An aspartate on an exposed strand, with arginines close by, marked the middle of this site on a MobA-like NTP transferase domain-containing protein from Polyangiaceae.

Target sequence: MNRVTTIVLAAGAGKRLGGPKALLAWPSSTKGGAERPLAIAHAEARLSAESARVLVVVRSSVFHALLAHVQPGIDLVSWSAPDDLGPAGSLAVAAPRIGDADAVIVTPVDVPPARAATVARLLARLEAGASLATPPLAVRPRHLGRGGHPVVLRTEALQRYLEADPPPLRDHLRALGDRCVDEEVDDPGVLHDLNVPVDVIRVLGGPPRFLA

Starting design, a 94-residue minibinder: MSRRAEEEFLRLLDELQFEAARLHAALEGRRSPEEEEQDAEVIQRLMDQFYDDRDAVKRRSARLSEAEQRRLLREGFRRYLRALRAYFRRVAAQ

Every structure and binding effect described here was computed, and none was measured.

That aspartate was the target's D75. The binder's first helix ran past target R53 and the backbone from G73 to L76, then on to L67 and H64. Its second helix came back over target F63, S78 and R97. Each variant was made from the best design so far, called the template, and all mutations were in the binder.

## Variant 1: D14Y+Q44Y

D14Y+Q44Y was a far poorer predicted binder than the starting design. Binder D14 had formed a salt bridge with target R53 and a hydrogen bond to the G73 backbone, while binder Q44 had bonded to the backbone of target S78. The variant could not be placed reliably, so the tyrosines' contacts were unknown. Bulky rings probably fitted poorly at one or both of these polar spots.

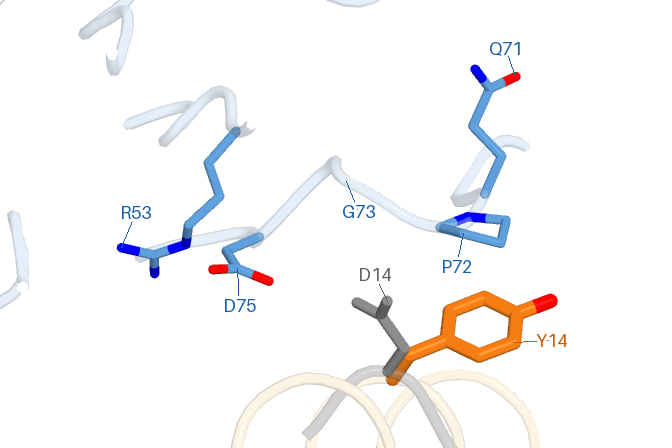
D14Y near target R53, G73 and D75, with the old side chain in gray, the new one in orange and target residues in blue. Dashes in these pictures mark polar contacts in a single prediction; the text follows the consensus of the predictions, so the two can differ.

## Variant 2: A20L+H24Y

The calculation disfavored A20L+H24Y. Binder A20 had only grazed target L67, whereas leucine lay against both F63 and L67. The tyrosine kept the histidine's contacts with target H64 and L67. Elsewhere, however, binder Q17 lost its hydrogen bond to the target's L76 backbone, and binder E36 lost its bond to H64. The added bulk may have bought packing at the expense of polar geometry.

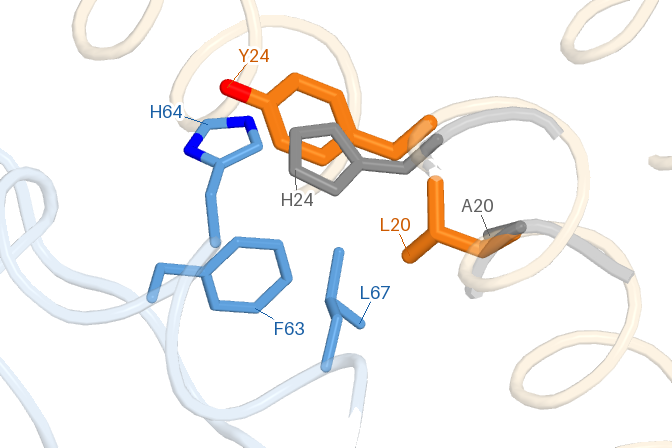
A20L and H24Y beside target F63, H64 and L67.

## Variant 3: Y51F

Y51F alone was expected to be a much weaker binder. On the second helix, Y51 had rested against target R97 and hydrogen-bonded to D75. Phenylalanine kept the R97 contact but lacked the hydroxyl, which suggested that in this template the target's carboxylate needed that polar partner.

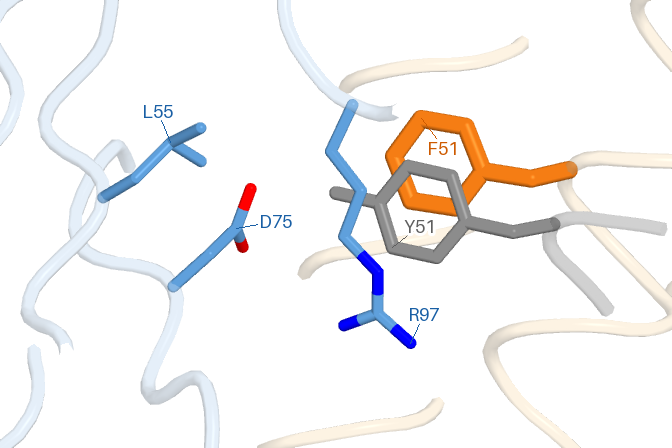
Y51F with target L55, D75 and R97.

## Variant 4: L13I+E36Q

L13I+E36Q was a better predicted binder and became the template. Isoleucine, like leucine, only brushed target R53 and D75, and glutamine kept the glutamate's hydrogen bond and packing with target H64. The contacts therefore did not explain the gain, and neither mutation could be credited alone.

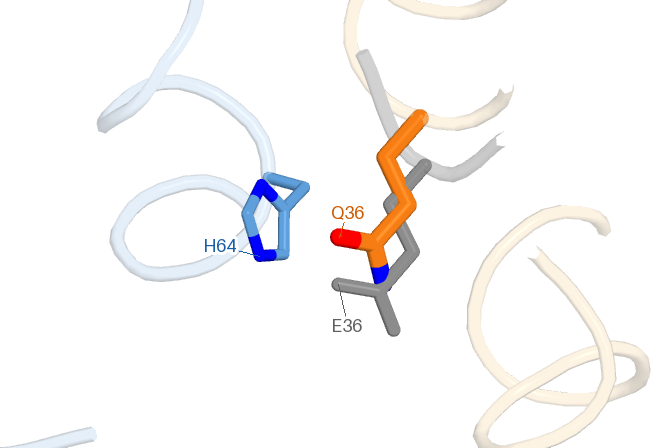
E36Q next to target H64.

## Variant 5: D14W

By the model, D14W was far less likely to bind than the new template. No dependable arrangement of the complex emerged. Tryptophan could not replace the aspartate's salt bridge to target R53, and it was probably too large to sit beside the P72 and G73 loop. This time the loss traced to position 14 alone.

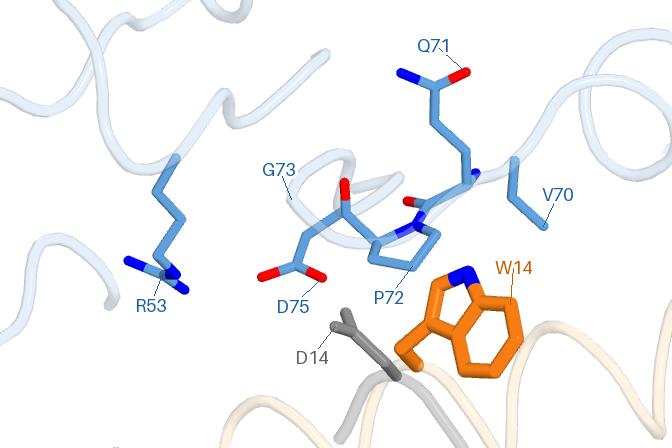
D14W among target R53, P72, G73 and D75.

## Variant 6: I13K+Y51F

I13K+Y51F came out as a poorer predicted binder. The lysine turned a marginal contact into a salt bridge with target D75, while phenylalanine again gave up the hydrogen bond to that residue. Binder D14 also lost its salt bridge to target R53. The drop was milder than with Y51F alone, so lysine may have partly compensated, although the templates differed.

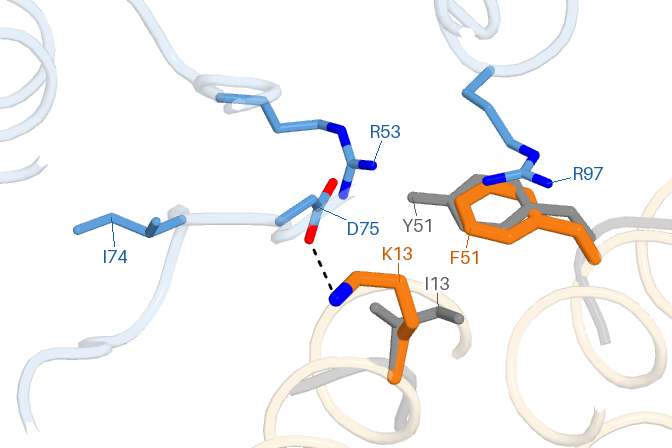
I13K and Y51F with target R53, D75 and R97.

## Variant 7: L10N+H24T

L10N+H24T was favored by the calculation, and both mutations were carried forward. Asparagine lay against target R53 as leucine had. Threonine kept the contact with target H64 but, in this structure, not the one with L67. A polar neighbor may have suited the arginine, or a smaller residue may have eased the fit at H64, but no new contact accounted for the gain.

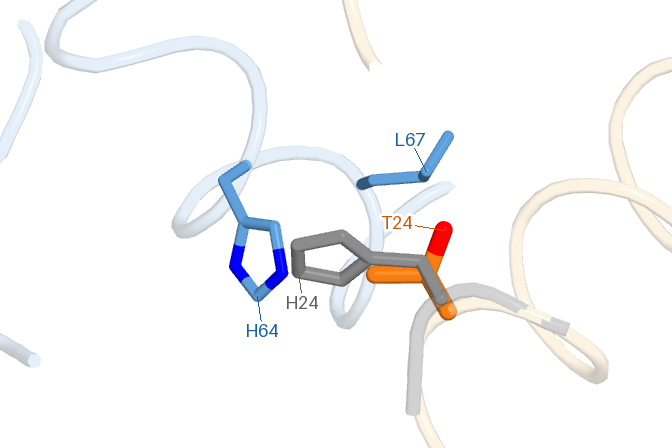
H24T beside target H64 and L67.

## Variant 8: M47E

M47E was strongly disfavored by the calculation. The methionine had made only glancing contact with target L76, and the glutamate variant had no trustworthy bound structure. A likely cause was repulsion, since the new negative charge would have sat near target D75, which already had binder D14 close by.

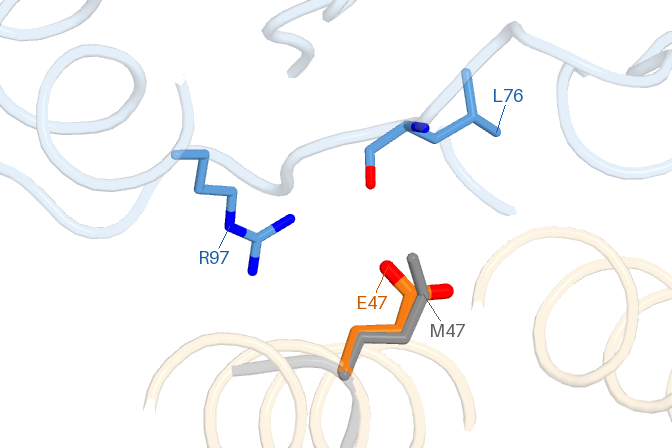
M47E, overlaid on the template's pose, with target L76 and R97.

## Variant 9: Q17R+D55P

With Q17R+D55P, the design was expected to be a far weaker binder. Binder Q17 had hydrogen-bonded to the backbone of target I74 and L76, while binder D55 had scarcely reached P96. The new contacts could not be assigned with confidence. Arginine lacks the amide's ability to accept a hydrogen bond and proline tends to break helices, so either could have been responsible.

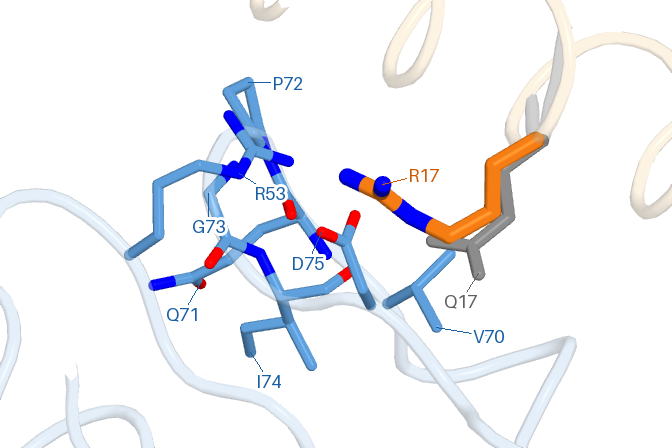
Q17R, superimposed on the template's pose, near target V70, I74 and D75.

## Variant 10: A20P+Q36A

The model rated A20P+Q36A much less likely to bind. Binder A20 had sat at the fringe of target L67, and binder Q36 had leaned on H64. The variant found no convincing position on the target. Proline probably distorted the first helix, though the loss of the glutamine's packing may also have mattered.

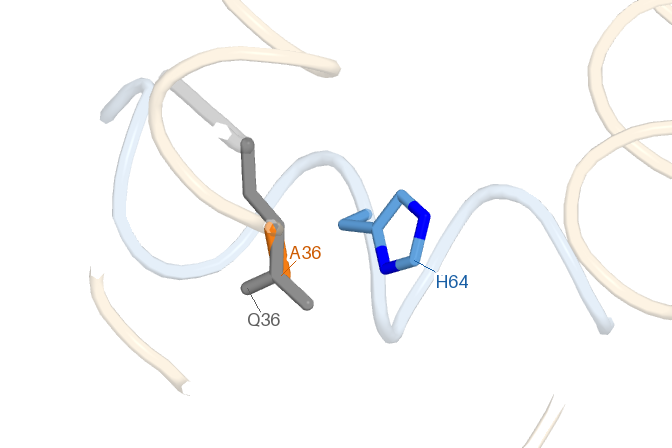
Q36A next to target H64.

## Variant 11: A40R+Q44N

A40R+Q44N was a much poorer predicted binder. In the template, A40 had fitted against target F63 and Q44 had reached the backbone of target S78. The variant's placement was too uncertain to read contacts from. Arginine may have crowded the space by F63, and asparagine, a carbon shorter than glutamine, may have fallen short of the strand.

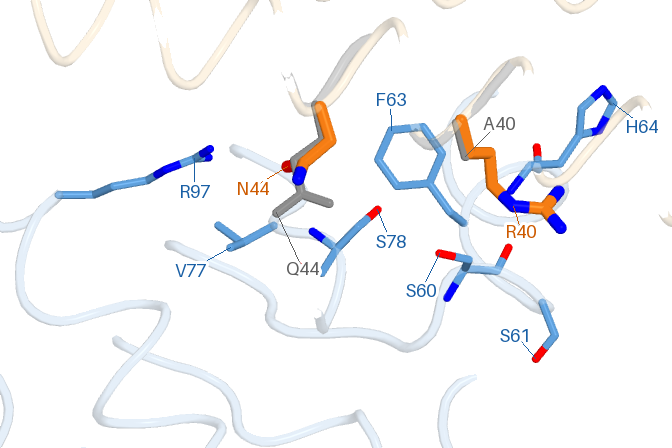
A40R and Q44N, overlaid on the template's pose, with target F63, V77 and S78.

## Variant 12: R3D+A40F

The calculation heavily disfavored R3D+A40F. On paper the contacts improved: binder position 3 went from a like-charge approach to a salt bridge with the target's own R3, and binder F40 touched target S60 and H64 as well as F63. These changes did not explain the result. One possibility, consistent with the variant carrying A40R, was that position 40 had room only for a small residue.

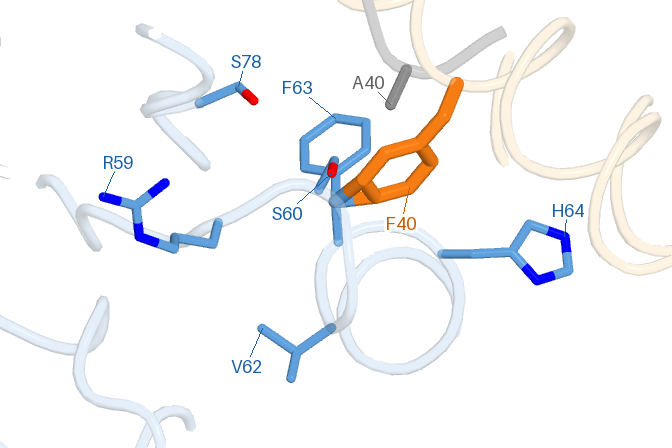
A40F among target S60, F63 and H64.

## Variant 13: M47K

M47K was expected to be a stronger binder and joined the template. Where methionine had hardly met target L76, lysine hydrogen-bonded to its backbone and formed a salt bridge with D75. Binder D14 also no longer sat close to the like charge of D75, while some packing on target V70 and S78 was lost. Together with M47E, this pointed to a preference for positive charge at position 47.

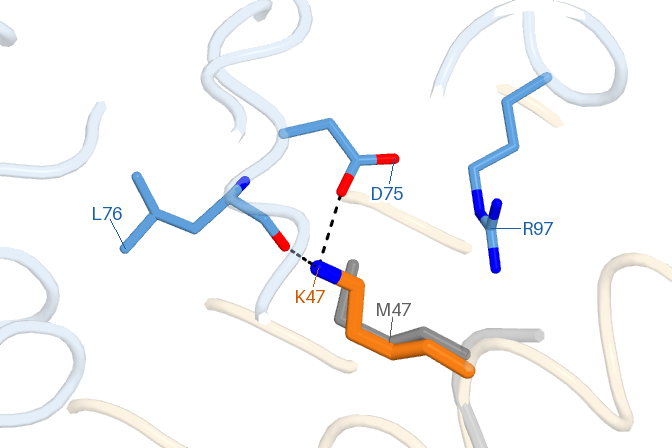
M47K with target D75, L76 and R97.

## Variant 14: N10Y+Q17V

N10Y+Q17V was far less likely to bind, by the model. Tyrosine kept the asparagine's contact with target R53. Valine touched target V70 instead of L67 and could not make the glutamine's hydrogen bonds to the I74 and L76 backbone. Binder E37 also lost a bond to target S60. Leaving the strand's backbone unpaired was the likeliest cause, though Q17V was not tested alone.

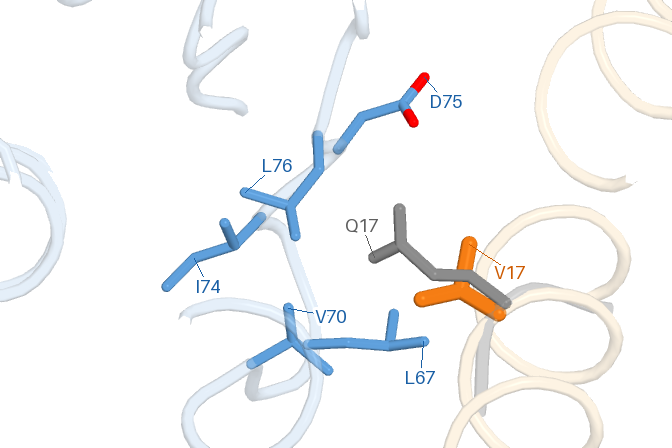
Q17V near target L67, V70, I74 and L76.

## Variant 15: Y51W

Y51W left predicted binding about the same, and the template kept its tyrosine. Tryptophan lost the hydrogen bond to target D75 but stayed against R97 and reached G99. Binder R54 traded its bond to the target's P96 backbone for contact with G99, and binder E37 lost its bond to S60. The hydroxyl was thus dispensable here, unlike in Y51F, perhaps because binder K47 now partnered D75 or because the larger ring made up the difference.

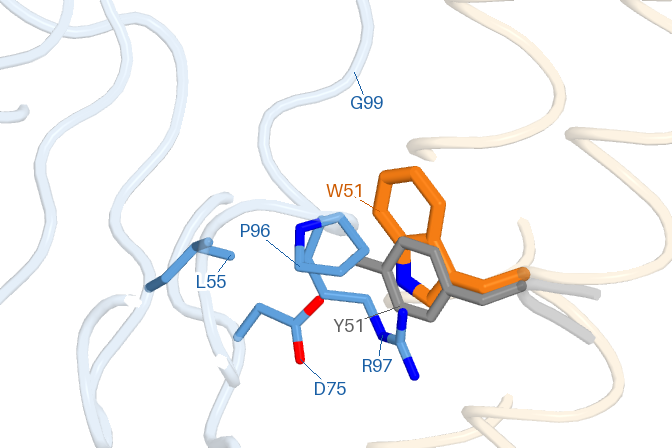
Y51W with target D75, P96, R97 and G99.

## Variant 16: D14L+Q17M

D14L+Q17M gave a far poorer predicted binder. Both new side chains made broad contact, leucine with target R53 and G73 through D75, and methionine with L67, D75 and L76. Gone were the salt bridge to R53 and these positions' hydrogen bonds to the target backbone. Nonpolar packing apparently could not replace them, even with new hydrogen bonds from binder Q44 and Y51.

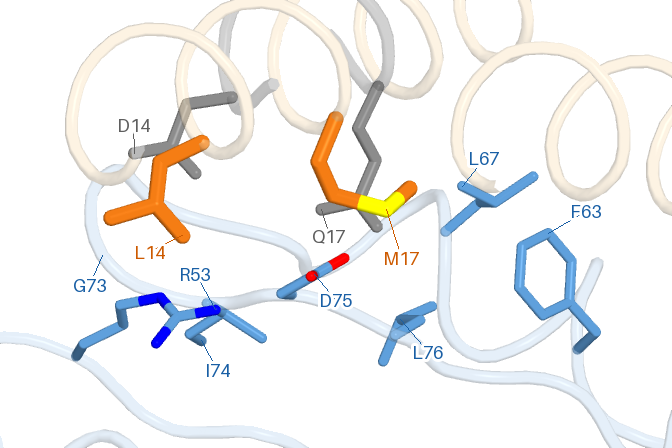
D14L and Q17M along target R53, G73, I74, D75 and L76.

## Variant 17: Q17E+Y51E

Q17E+Y51E was sharply disfavored by the calculation. Binder Q17 had bonded to the target strand's backbone and binder Y51 to its D75, but the variant yielded no reliable complex. Charged glutamate cannot donate those hydrogen bonds, and both mutations would have put negative charge near D75, plausibly repeating the problem of M47E.

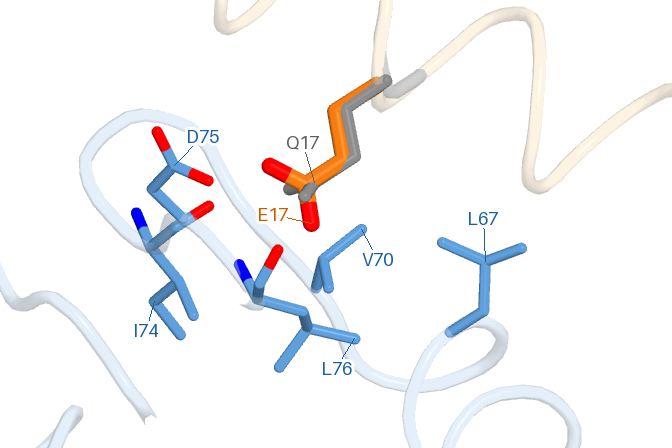
Q17E, superimposed on the template's pose, with target I74, D75 and L76.

## The resulting design and its interface

The best design was variant 13, which carried L10N+L13I+H24T+E36Q+M47K. It was a far better predicted binder than the start, and its interface was modelled with confidence.

Final sequence: MSRRAEEEFNRLIDELQFEAARLTAALEGRRSPEEQEQDAEVIQRLKDQFYDDRDAVKRRSARLSEAEQRRLLREGFRRYLRALRAYFRRVAAQ

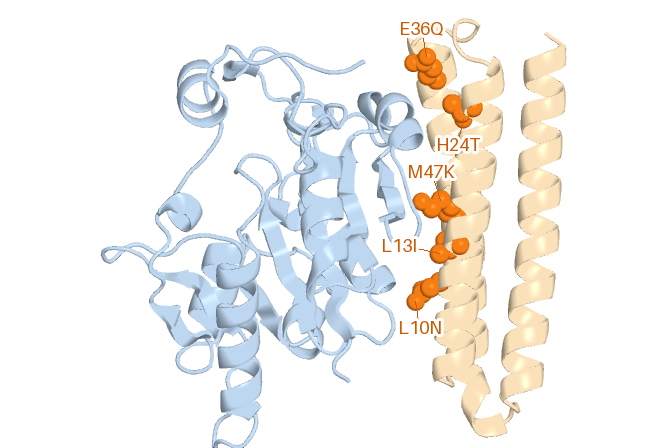
The whole final complex, with the target in pale blue, the binder in pale orange and the side chains that differ from the start as orange spheres.

The predictions favored polar recognition of the target strand around D75. On the binder, that meant an aspartate at 14 for target R53 and the G73 backbone, a lysine at 47 for D75 and the L76 backbone, and glutamines at 17 and 44 for the backbone of I74, L76 and S78. The case for the glutamines rested on paired mutations only. Binder position 51 did best with tyrosine against target R97, though tryptophan served about equally in the template containing K47.

Facing the target's F63, H64 and L67, the favored design kept small binder residues: alanine at 20 and 40, and threonine at 24. That threonine, like binder N10, I13 and Q36, arrived as half of a pair, so its individual value remained unknown.

The calculations argued against new acidic residues near target D75, hydrophobic replacements for binder D14 or Q17, and phenylalanine at 51. Less directly, they also argued against prolines in the helices and extra bulk facing target F63. Several disfavored variants gained packing, so the predictions favored preserving backbone hydrogen bonds and matching charges over simply touching more of the target.